The target was late embryogenesis abundant protein D-34, from rosids.

Target sequence: MVKYNCYKPKTEIICSGSSEDVVGQYYQDVGRSDSQGDVDITIGEALQATALTSGEKPVEWSDAAAIHEAEVRATGRKTIMPDGITAAAQSAATRNARTTRDEDKTKLGEVLSNASTKLASDKGATRGDAESVMSVEKRDDPNFTTHPAGVATSIAAAVRLNRRQRPG

Starting minibinder sequence: SYIERAYRELRRMMRREARKMSRRNRRRFLREFREMMEEADDPEEDPDIRVIMKHIQFRRILRRFLNQ

Predicted complex (target, then binder):
Amino acid sequence: MVKYNCYKPKTEIICSGSSEDVVGQYYQDVGRSDSQGDVDITIGEALQATALTSGEKPVEWSDAAAIHEAEVRATGRKTIMPDGITAAAQSAATRNARTTRDEDKTKLGEVLSNASTKLASDKGATRGDAESVMSVEKRDDPNFTTHPAGVATSIAAAVRLNRRQRPG
Amino acid sequence: SYIERAYRELRRMMRREARKMSRRNRRRFLREFREMMEEADDPEEDPDIRVIMKHIQFRRILRRFLNQ
Repeated sequence: MVKYNCYKPKTEIICSGSSEDVVGQYYQDVGRSDSQGDVDITIGEALQATALTSGEKPVEWSDAAAIHEAEVRATGRKTIMPDGITAAAQSAATRNARTTRDEDKTKLGEVLSNASTKLASDKGATRGDAESVMSVEKRDDPNFTTHPAGVATSIAAAVRLNRRQRPG
Repeated sequence: SYIERAYRELRRMMRREARKMSRRNRRRFLREFREMMEEADDPEEDPDIRVIMKHIQFRRILRRFLNQ
């Protein structure tokens, strides 16, 4: 083992590293192995982020449609997984339509808080993904508004982060 | 506004997770969080998108510390 522990100028050697610290503290980022090409923000990460800004919004049909399209984009599969986020969103929208008090309704955050782990597969969010989800969400929204609580907004945020990963 | 509430929640989450960390990791985590929050904003970006971007970035920072 070399004495440099970050693989930078003088390229560190980790003398007392456990196996979990083989590349030092979270690779120090000055390390070479994790500085190549940024890892794209995924559709699942974007969906999970919605819980911060829209987690208290009652689930509506437009949300369920947007979630379905996002899952299709992430997995490439049009079928609805029985225990997946689309099924949960559709069930929540159906129940909420029969629920009078908002505090009794199932909220978007409950459906999306673990989205990254509930998707069968995932991928980096692209502009096409954001546009497709936005189109679906708007079509099913009775108010035709682009409220920041929308699923598509979170995917658009991921796309913007992915574009920022092109430093000069 | 809900944007201000969302930033308060992000900071609350940050403080909650930081308390679970060792002193060394806590210092590094708080530094990265501060750097994230201090990034120059694009004035033409929708504030709603901007706050969601911060949430995504926060979870990625947190994952690095939870994964060692």

Nothing here was measured experimentally; all structures and binding effects are computational predictions.

## Mutant 1: Met53Thr

With Met53Thr in the binder's third helix, the complex was predicted to be far less stable. Met53 had rested against target Ala157, Arg160, Leu161 and Arg164, whereas the mutant could not be placed reliably. Threonine was probably too short and polar to cover that patch.

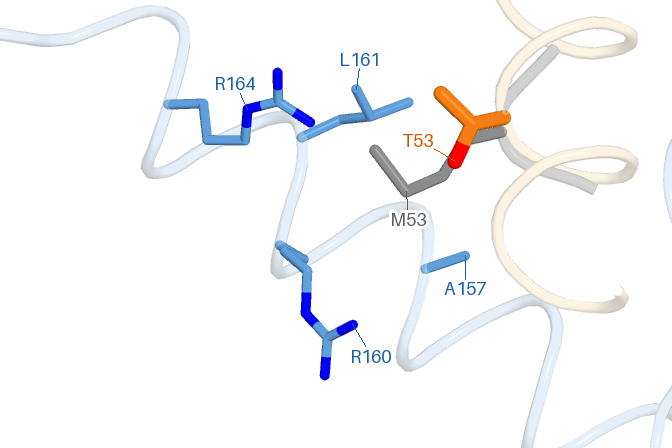
Met53Thr beside target Ala157, Arg160, Leu161 and Arg164, with the old side chain gray, the new one orange and target residues blue. These views use one predicted model apiece and draw its polar contacts as dashes; the text goes by what most predictions agree on, which may be fewer bonds.

## Mutant 2: Met53Phe

Relative to the parent sequence, Met53Phe gave a far poorer predicted binder. Again, no dependable pose emerged. Since phenylalanine is large and hydrophobic, the patch around target Leu161 may have needed methionine's slender, flexible shape as well as its nonpolar character.

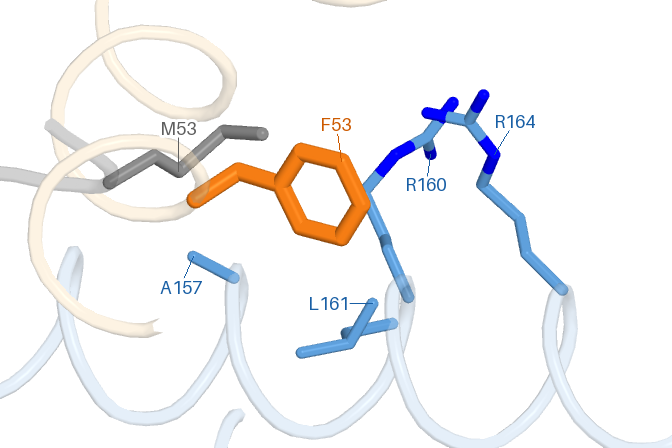
Met53Phe beside target Ala157, Arg160, Leu161 and Arg164.

## Mutant 3: Leu66Trp

Leu66Trp, near the end of the third helix, lowered predicted affinity. Leu66 had made no consistent contact with the target, and the mutant's placement was uncertain, so the contacts did not explain the loss.

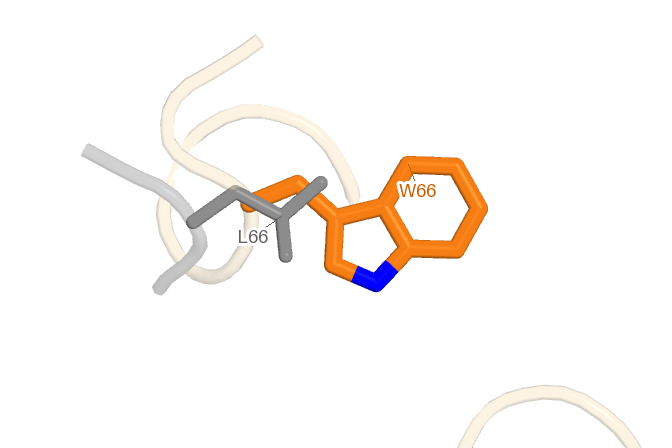
Leu66Trp, with no target residue near enough to draw.

## Mutant 4: Arg60Met

The modelled interface with Arg60Met, in the third helix, was worse than that of the parent sequence. Arg60 had hydrogen-bonded to the backbone of target Val39 and Asp40, leaned on target Ile41 and formed a salt bridge with target Glu45. In a shifted pose, methionine only grazed that glutamate, suggesting that chain length could not replace arginine's charge and hydrogen-bond donors.

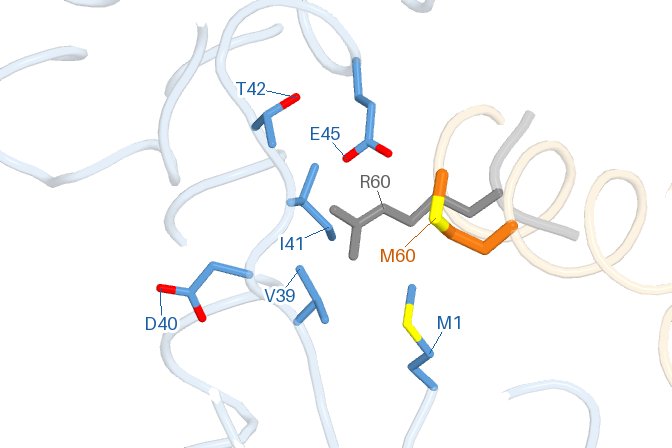
Arg60Met beside target Val39, Asp40, Ile41 and Glu45.

## Mutant 5: Arg63Leu

Once the third helix acquired Arg63Leu, the complex was predicted to be more stable. Arg63 had formed a salt bridge with target Glu45, while leucine found no lasting partner. However, the binder moved, and its own Glu45, initially paired with target Arg164, gained a salt bridge with target Arg160. That rearrangement may have outweighed the lost pairing. This mutant became the parent sequence.

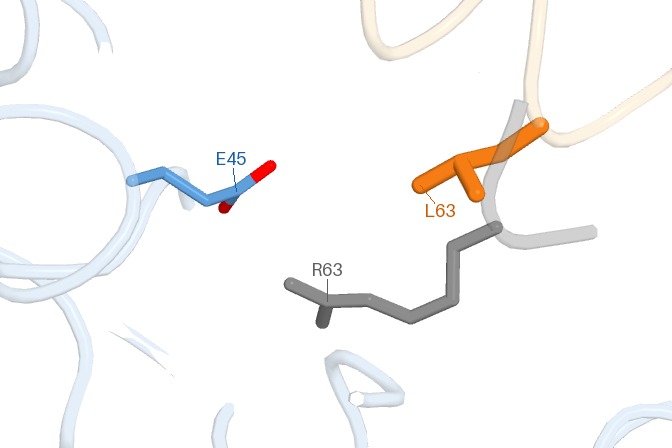
Arg63Leu beside target Glu45.

## Mutant 6: Glu32Ser

Glu32Ser, in the second helix, made a roughly equivalent predicted binder and was not kept. The pose shifted, but neither side chain engaged the target steadily, consistent with a position outside the interface.

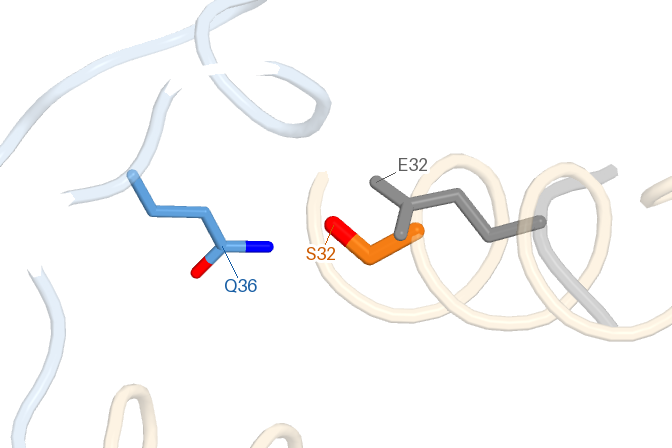
Glu32Ser near target Gln36.

## Mutant 7: Asn67Glu

Asn67Glu, at the tip of the third helix, left predicted affinity near baseline. Asparagine had lacked a stable partner; in an altered pose, glutamate touched target Ser16 and Gly17 and hydrogen-bonded to the Gly17 backbone. The cost of stripping water from a charged group may have offset these contacts. Asn67 stayed.

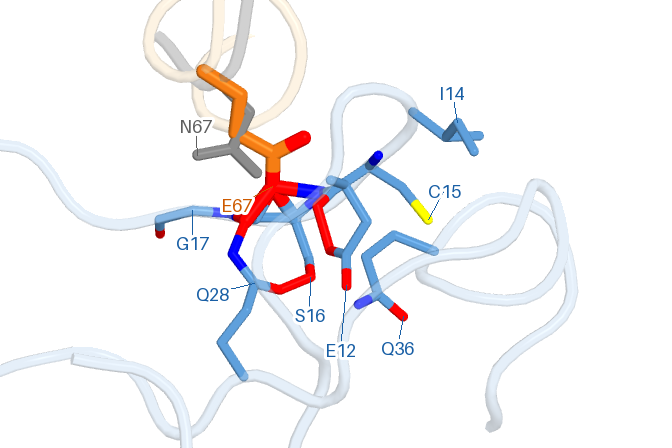
Asn67Glu near target Ser16 and Gly17, with the old binder laid onto the new pose.

## Mutant 8: His55Phe

With His55Phe in the third helix, the computed interface was about as good as before. Although the binder shifted, both rings lay against target Leu52 and Thr53, so histidine's polar nitrogens appeared dispensable. The parent sequence was retained.

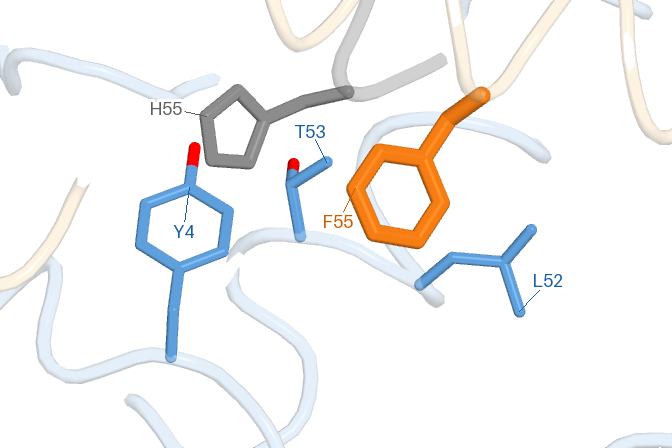
His55Phe beside target Tyr4, Leu52 and Thr53.

## Mutant 9: Glu45Tyr

Glu45Tyr, in a binder loop, made the predicted complex far less stable. The salt bridge to target Arg160 gave way to tyrosine packing against target Arg160 and Arg164. As the pose changed, binder Met53 lost contact with target Arg160, and binder Ile56 with target Ala157. A neutral ring seemed a poor replacement for a negative charge beside these arginines.

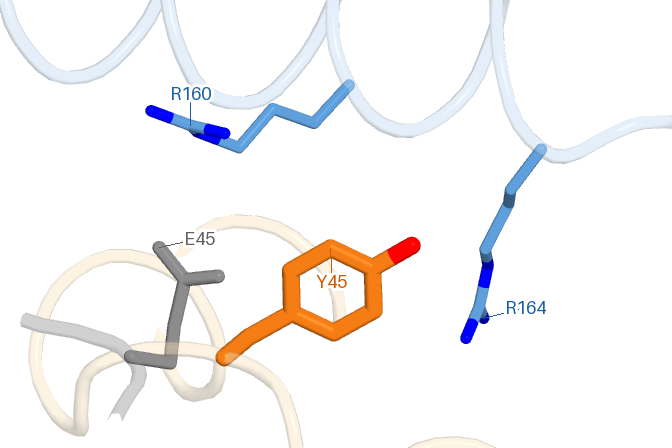
Binder Glu45Tyr beside target Arg160 and Arg164.

## Mutant 10: Arg60Pro

Compared with the parent sequence, Arg60Pro was expected to bind far more poorly. It yielded no reliable pose. Proline could not reproduce arginine's bonds to target Val39, Asp40 and Glu45 and, lacking a backbone amide hydrogen, probably disturbed the third helix too.

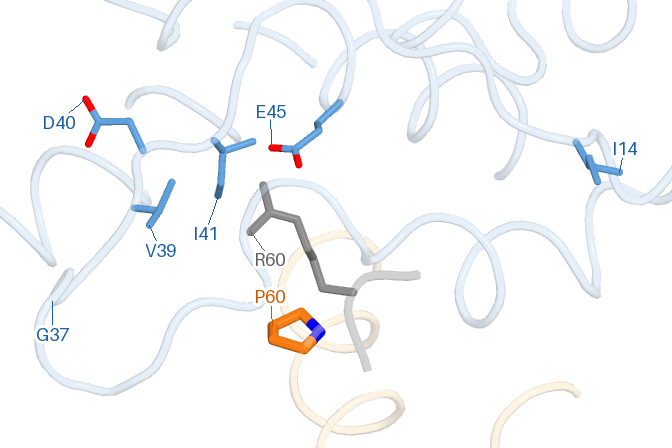
Arg60Pro beside target Val39, Asp40, Ile41 and Glu45.

## Mutant 11: Gln57His

Gln57His, in the third helix, sharply lowered predicted affinity. Gln57 had lain against target Leu161, but the mutant had no convincing placement. A rigid ring may have fitted badly where a flexible chain had been accommodated.

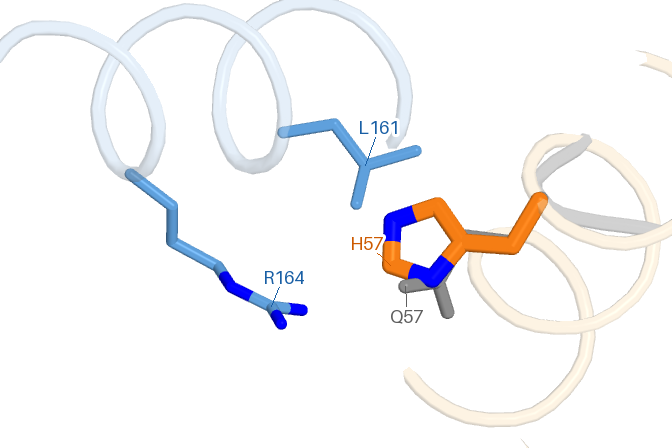
Gln57His near target Leu161 and Arg164, with the mutant laid onto the earlier design's pose.

## Mutant 12: Ala6Leu

The modelled interface improved with Ala6Leu, in the first helix. Alanine had made no steady contact, whereas leucine reached target Thr53 in an adjusted pose. The longer nonpolar chain plausibly filled space that a methyl group had left open. Leu6 joined Leu63 in the parent sequence.

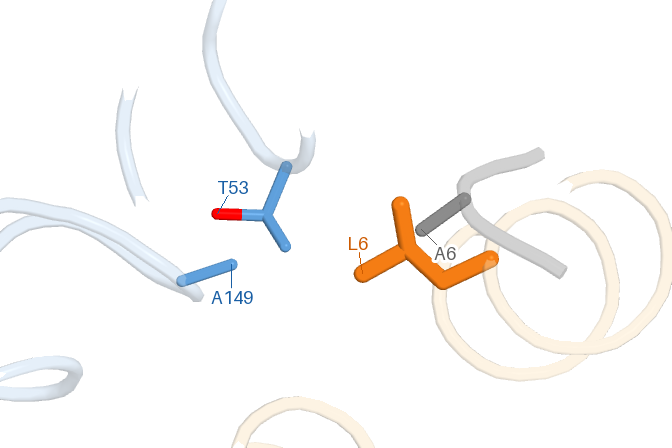
Ala6Leu beside target Thr53 and Ala149.

## Mutant 13: Ile49Thr

With Ile49Thr early in the third helix, the complex was predicted to be less stable. Both residues touched target Ala157, but the binder moved: its Arg59 gained a salt bridge with target Glu45, while its own Glu45 lost the one with target Arg160. That exchange, or threonine's smaller nonpolar surface, could have caused the decline.

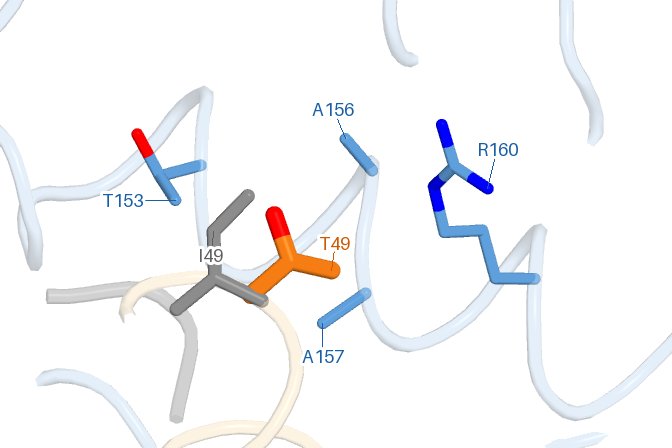
Ile49Thr beside target Thr153, Ala156, Ala157 and Arg160.

## Mutant 14: Glu39Asp

The loop substitution Glu39Asp was predicted to bind about as well as the parent sequence. Aspartate preserved the salt bridge with target Arg164, suggesting that charge mattered more than length. The shifted pose also brought binder Ile49 against target Arg160 and paired binder Arg59 with target Glu45, without clear benefit. Glu39 stayed.

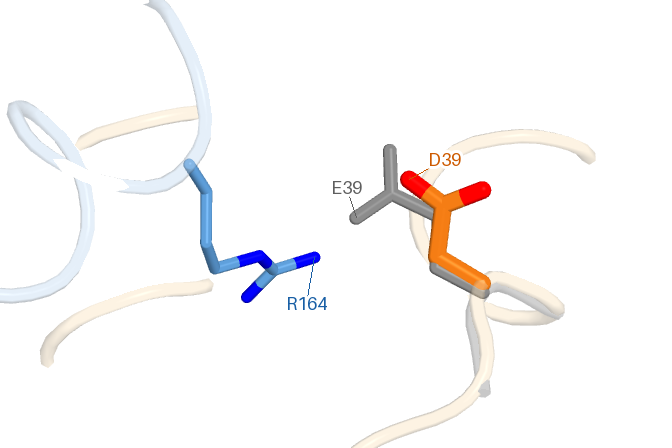
Glu39Asp beside target Arg164, with the old binder laid onto the new pose.

## Mutant 15: Ile52Thr

Ile52Thr, in the third helix, raised predicted affinity. Isoleucine had contacted target Ala149, Thr153, Ser154 and Ala157; threonine kept the last two and added target Thr53. In the new pose, binder Asp48 settled against target Ala149 and hydrogen-bonded to its backbone and to target Thr153. The smaller side chain may have let its neighbor approach these polar groups. Thr52 was carried forward.

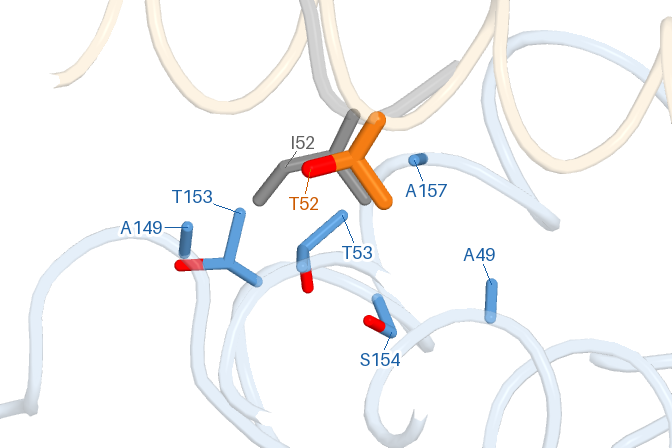
Ile52Thr beside target Thr53, Ala149, Thr153, Ser154 and Ala157.

## Mutant 16: Ile49Tyr

The computed interface with Ile49Tyr was far worse. In the new parent sequence, Ile49 touched target Ala157 and Arg160; tyrosine instead met target Thr153 and Ala156. Binder Asp48 lost its hydrogen bond and packing with target Thr153, and binder Met53 lost contact with target Arg164. The bulky ring probably pushed the helix out of position.

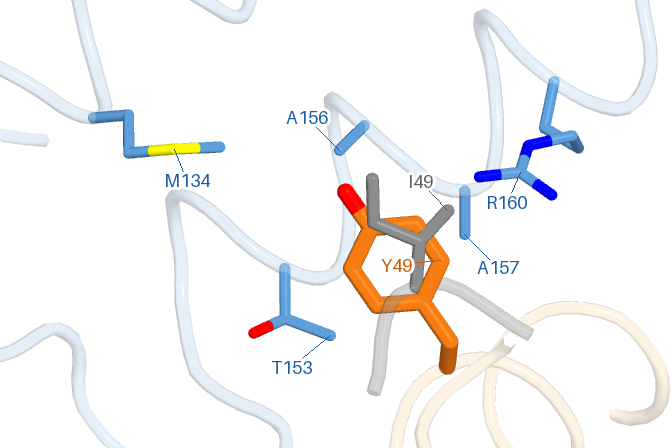
Ile49Tyr beside target Thr153, Ala156, Ala157 and Arg160.

## Mutant 17: Asp48Tyr

With Asp48Tyr in the third helix, the complex was expected to be about as stable as before. Tyrosine gave up aspartate's hydrogen bonds to target Ala149 and Thr153 and rested on target Pro148 and Ala149. The binder shifted, and its Tyr2 gained a hydrogen bond to the backbone of target Thr53. Gains and losses apparently balanced, and Asp48 was retained.

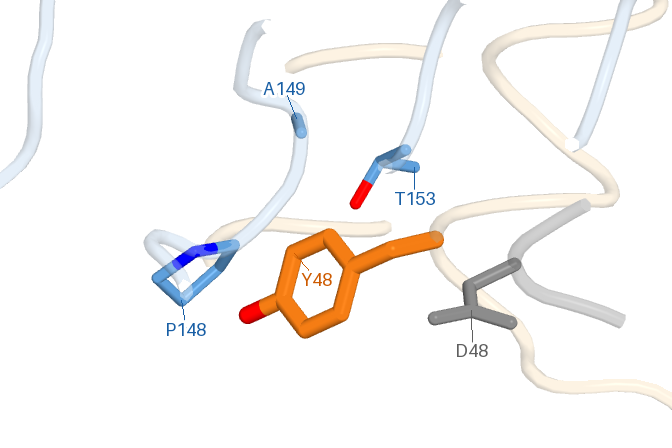
Asp48Tyr beside target Pro148, Ala149 and Thr153.

## Mutant 18: Leu63Ile

Leu63Ile made an essentially equivalent predicted binder and was not adopted. The pose moved, but neither of these similar third-helix side chains held a persistent target contact, which may explain why their branching mattered little.

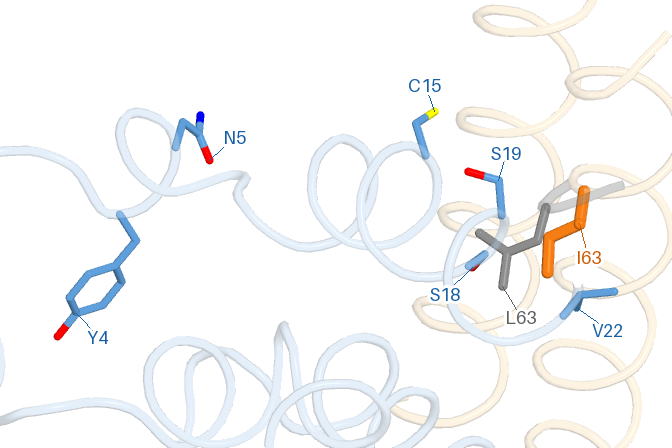
Leu63Ile near target Tyr4, Asn5, Cys15, Ser18, Ser19 and Val22.

## The final design

The best design was mutant 15, which combined Ala6Leu, Ile52Thr and Arg63Leu. It was predicted to bind far better than the starting sequence, and its interface was modelled with confidence.

Final sequence: SYIERLYRELRRMMRREARKMSRRNRRRFLREFREMMEEADDPEEDPDIRVTMKHIQFRRILLRFLNQ

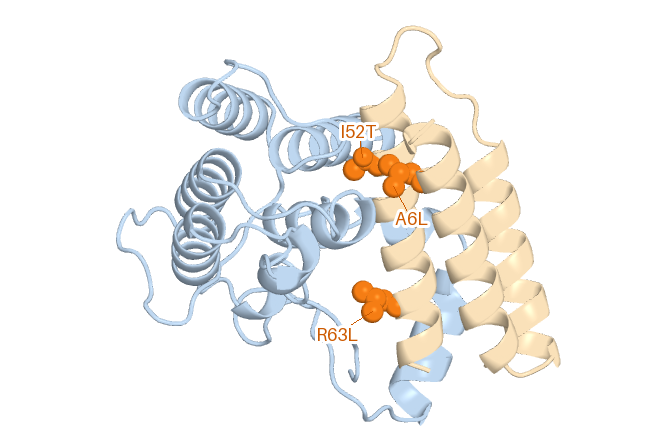
The final complex, with the target pale blue, the binder pale orange and side chains that differ from the start as orange spheres.

## What this target wants from a binder

The predictions favored a third helix that laid nonpolar side chains along target Ala157, Arg160 and Leu161: flexible methionine at binder position 53 and medium-sized isoleucine at 49, with glutamine preferred to histidine at 57. Binder Ile56 also sat in this core, although it was never varied. Nearby, the models preferred leucine at binder position 6 to reach target Thr53, and a small threonine at 52. They tolerated either histidine or phenylalanine at 55, and aspartate or tyrosine at 48.

Around that core, the predictions favored complementary charges: binder Arg60 facing target Glu45 and the neighboring loop backbone, and acidic residues at binder positions 39 and 45 facing target Arg164 and Arg160. Not every salt bridge was worth keeping, since an aliphatic residue served better than arginine at binder position 63. The binder changes to avoid were removing the charge at 45 or 60, putting threonine at 49 or 53, and introducing the rings tested at 49, 53, 57 and 66.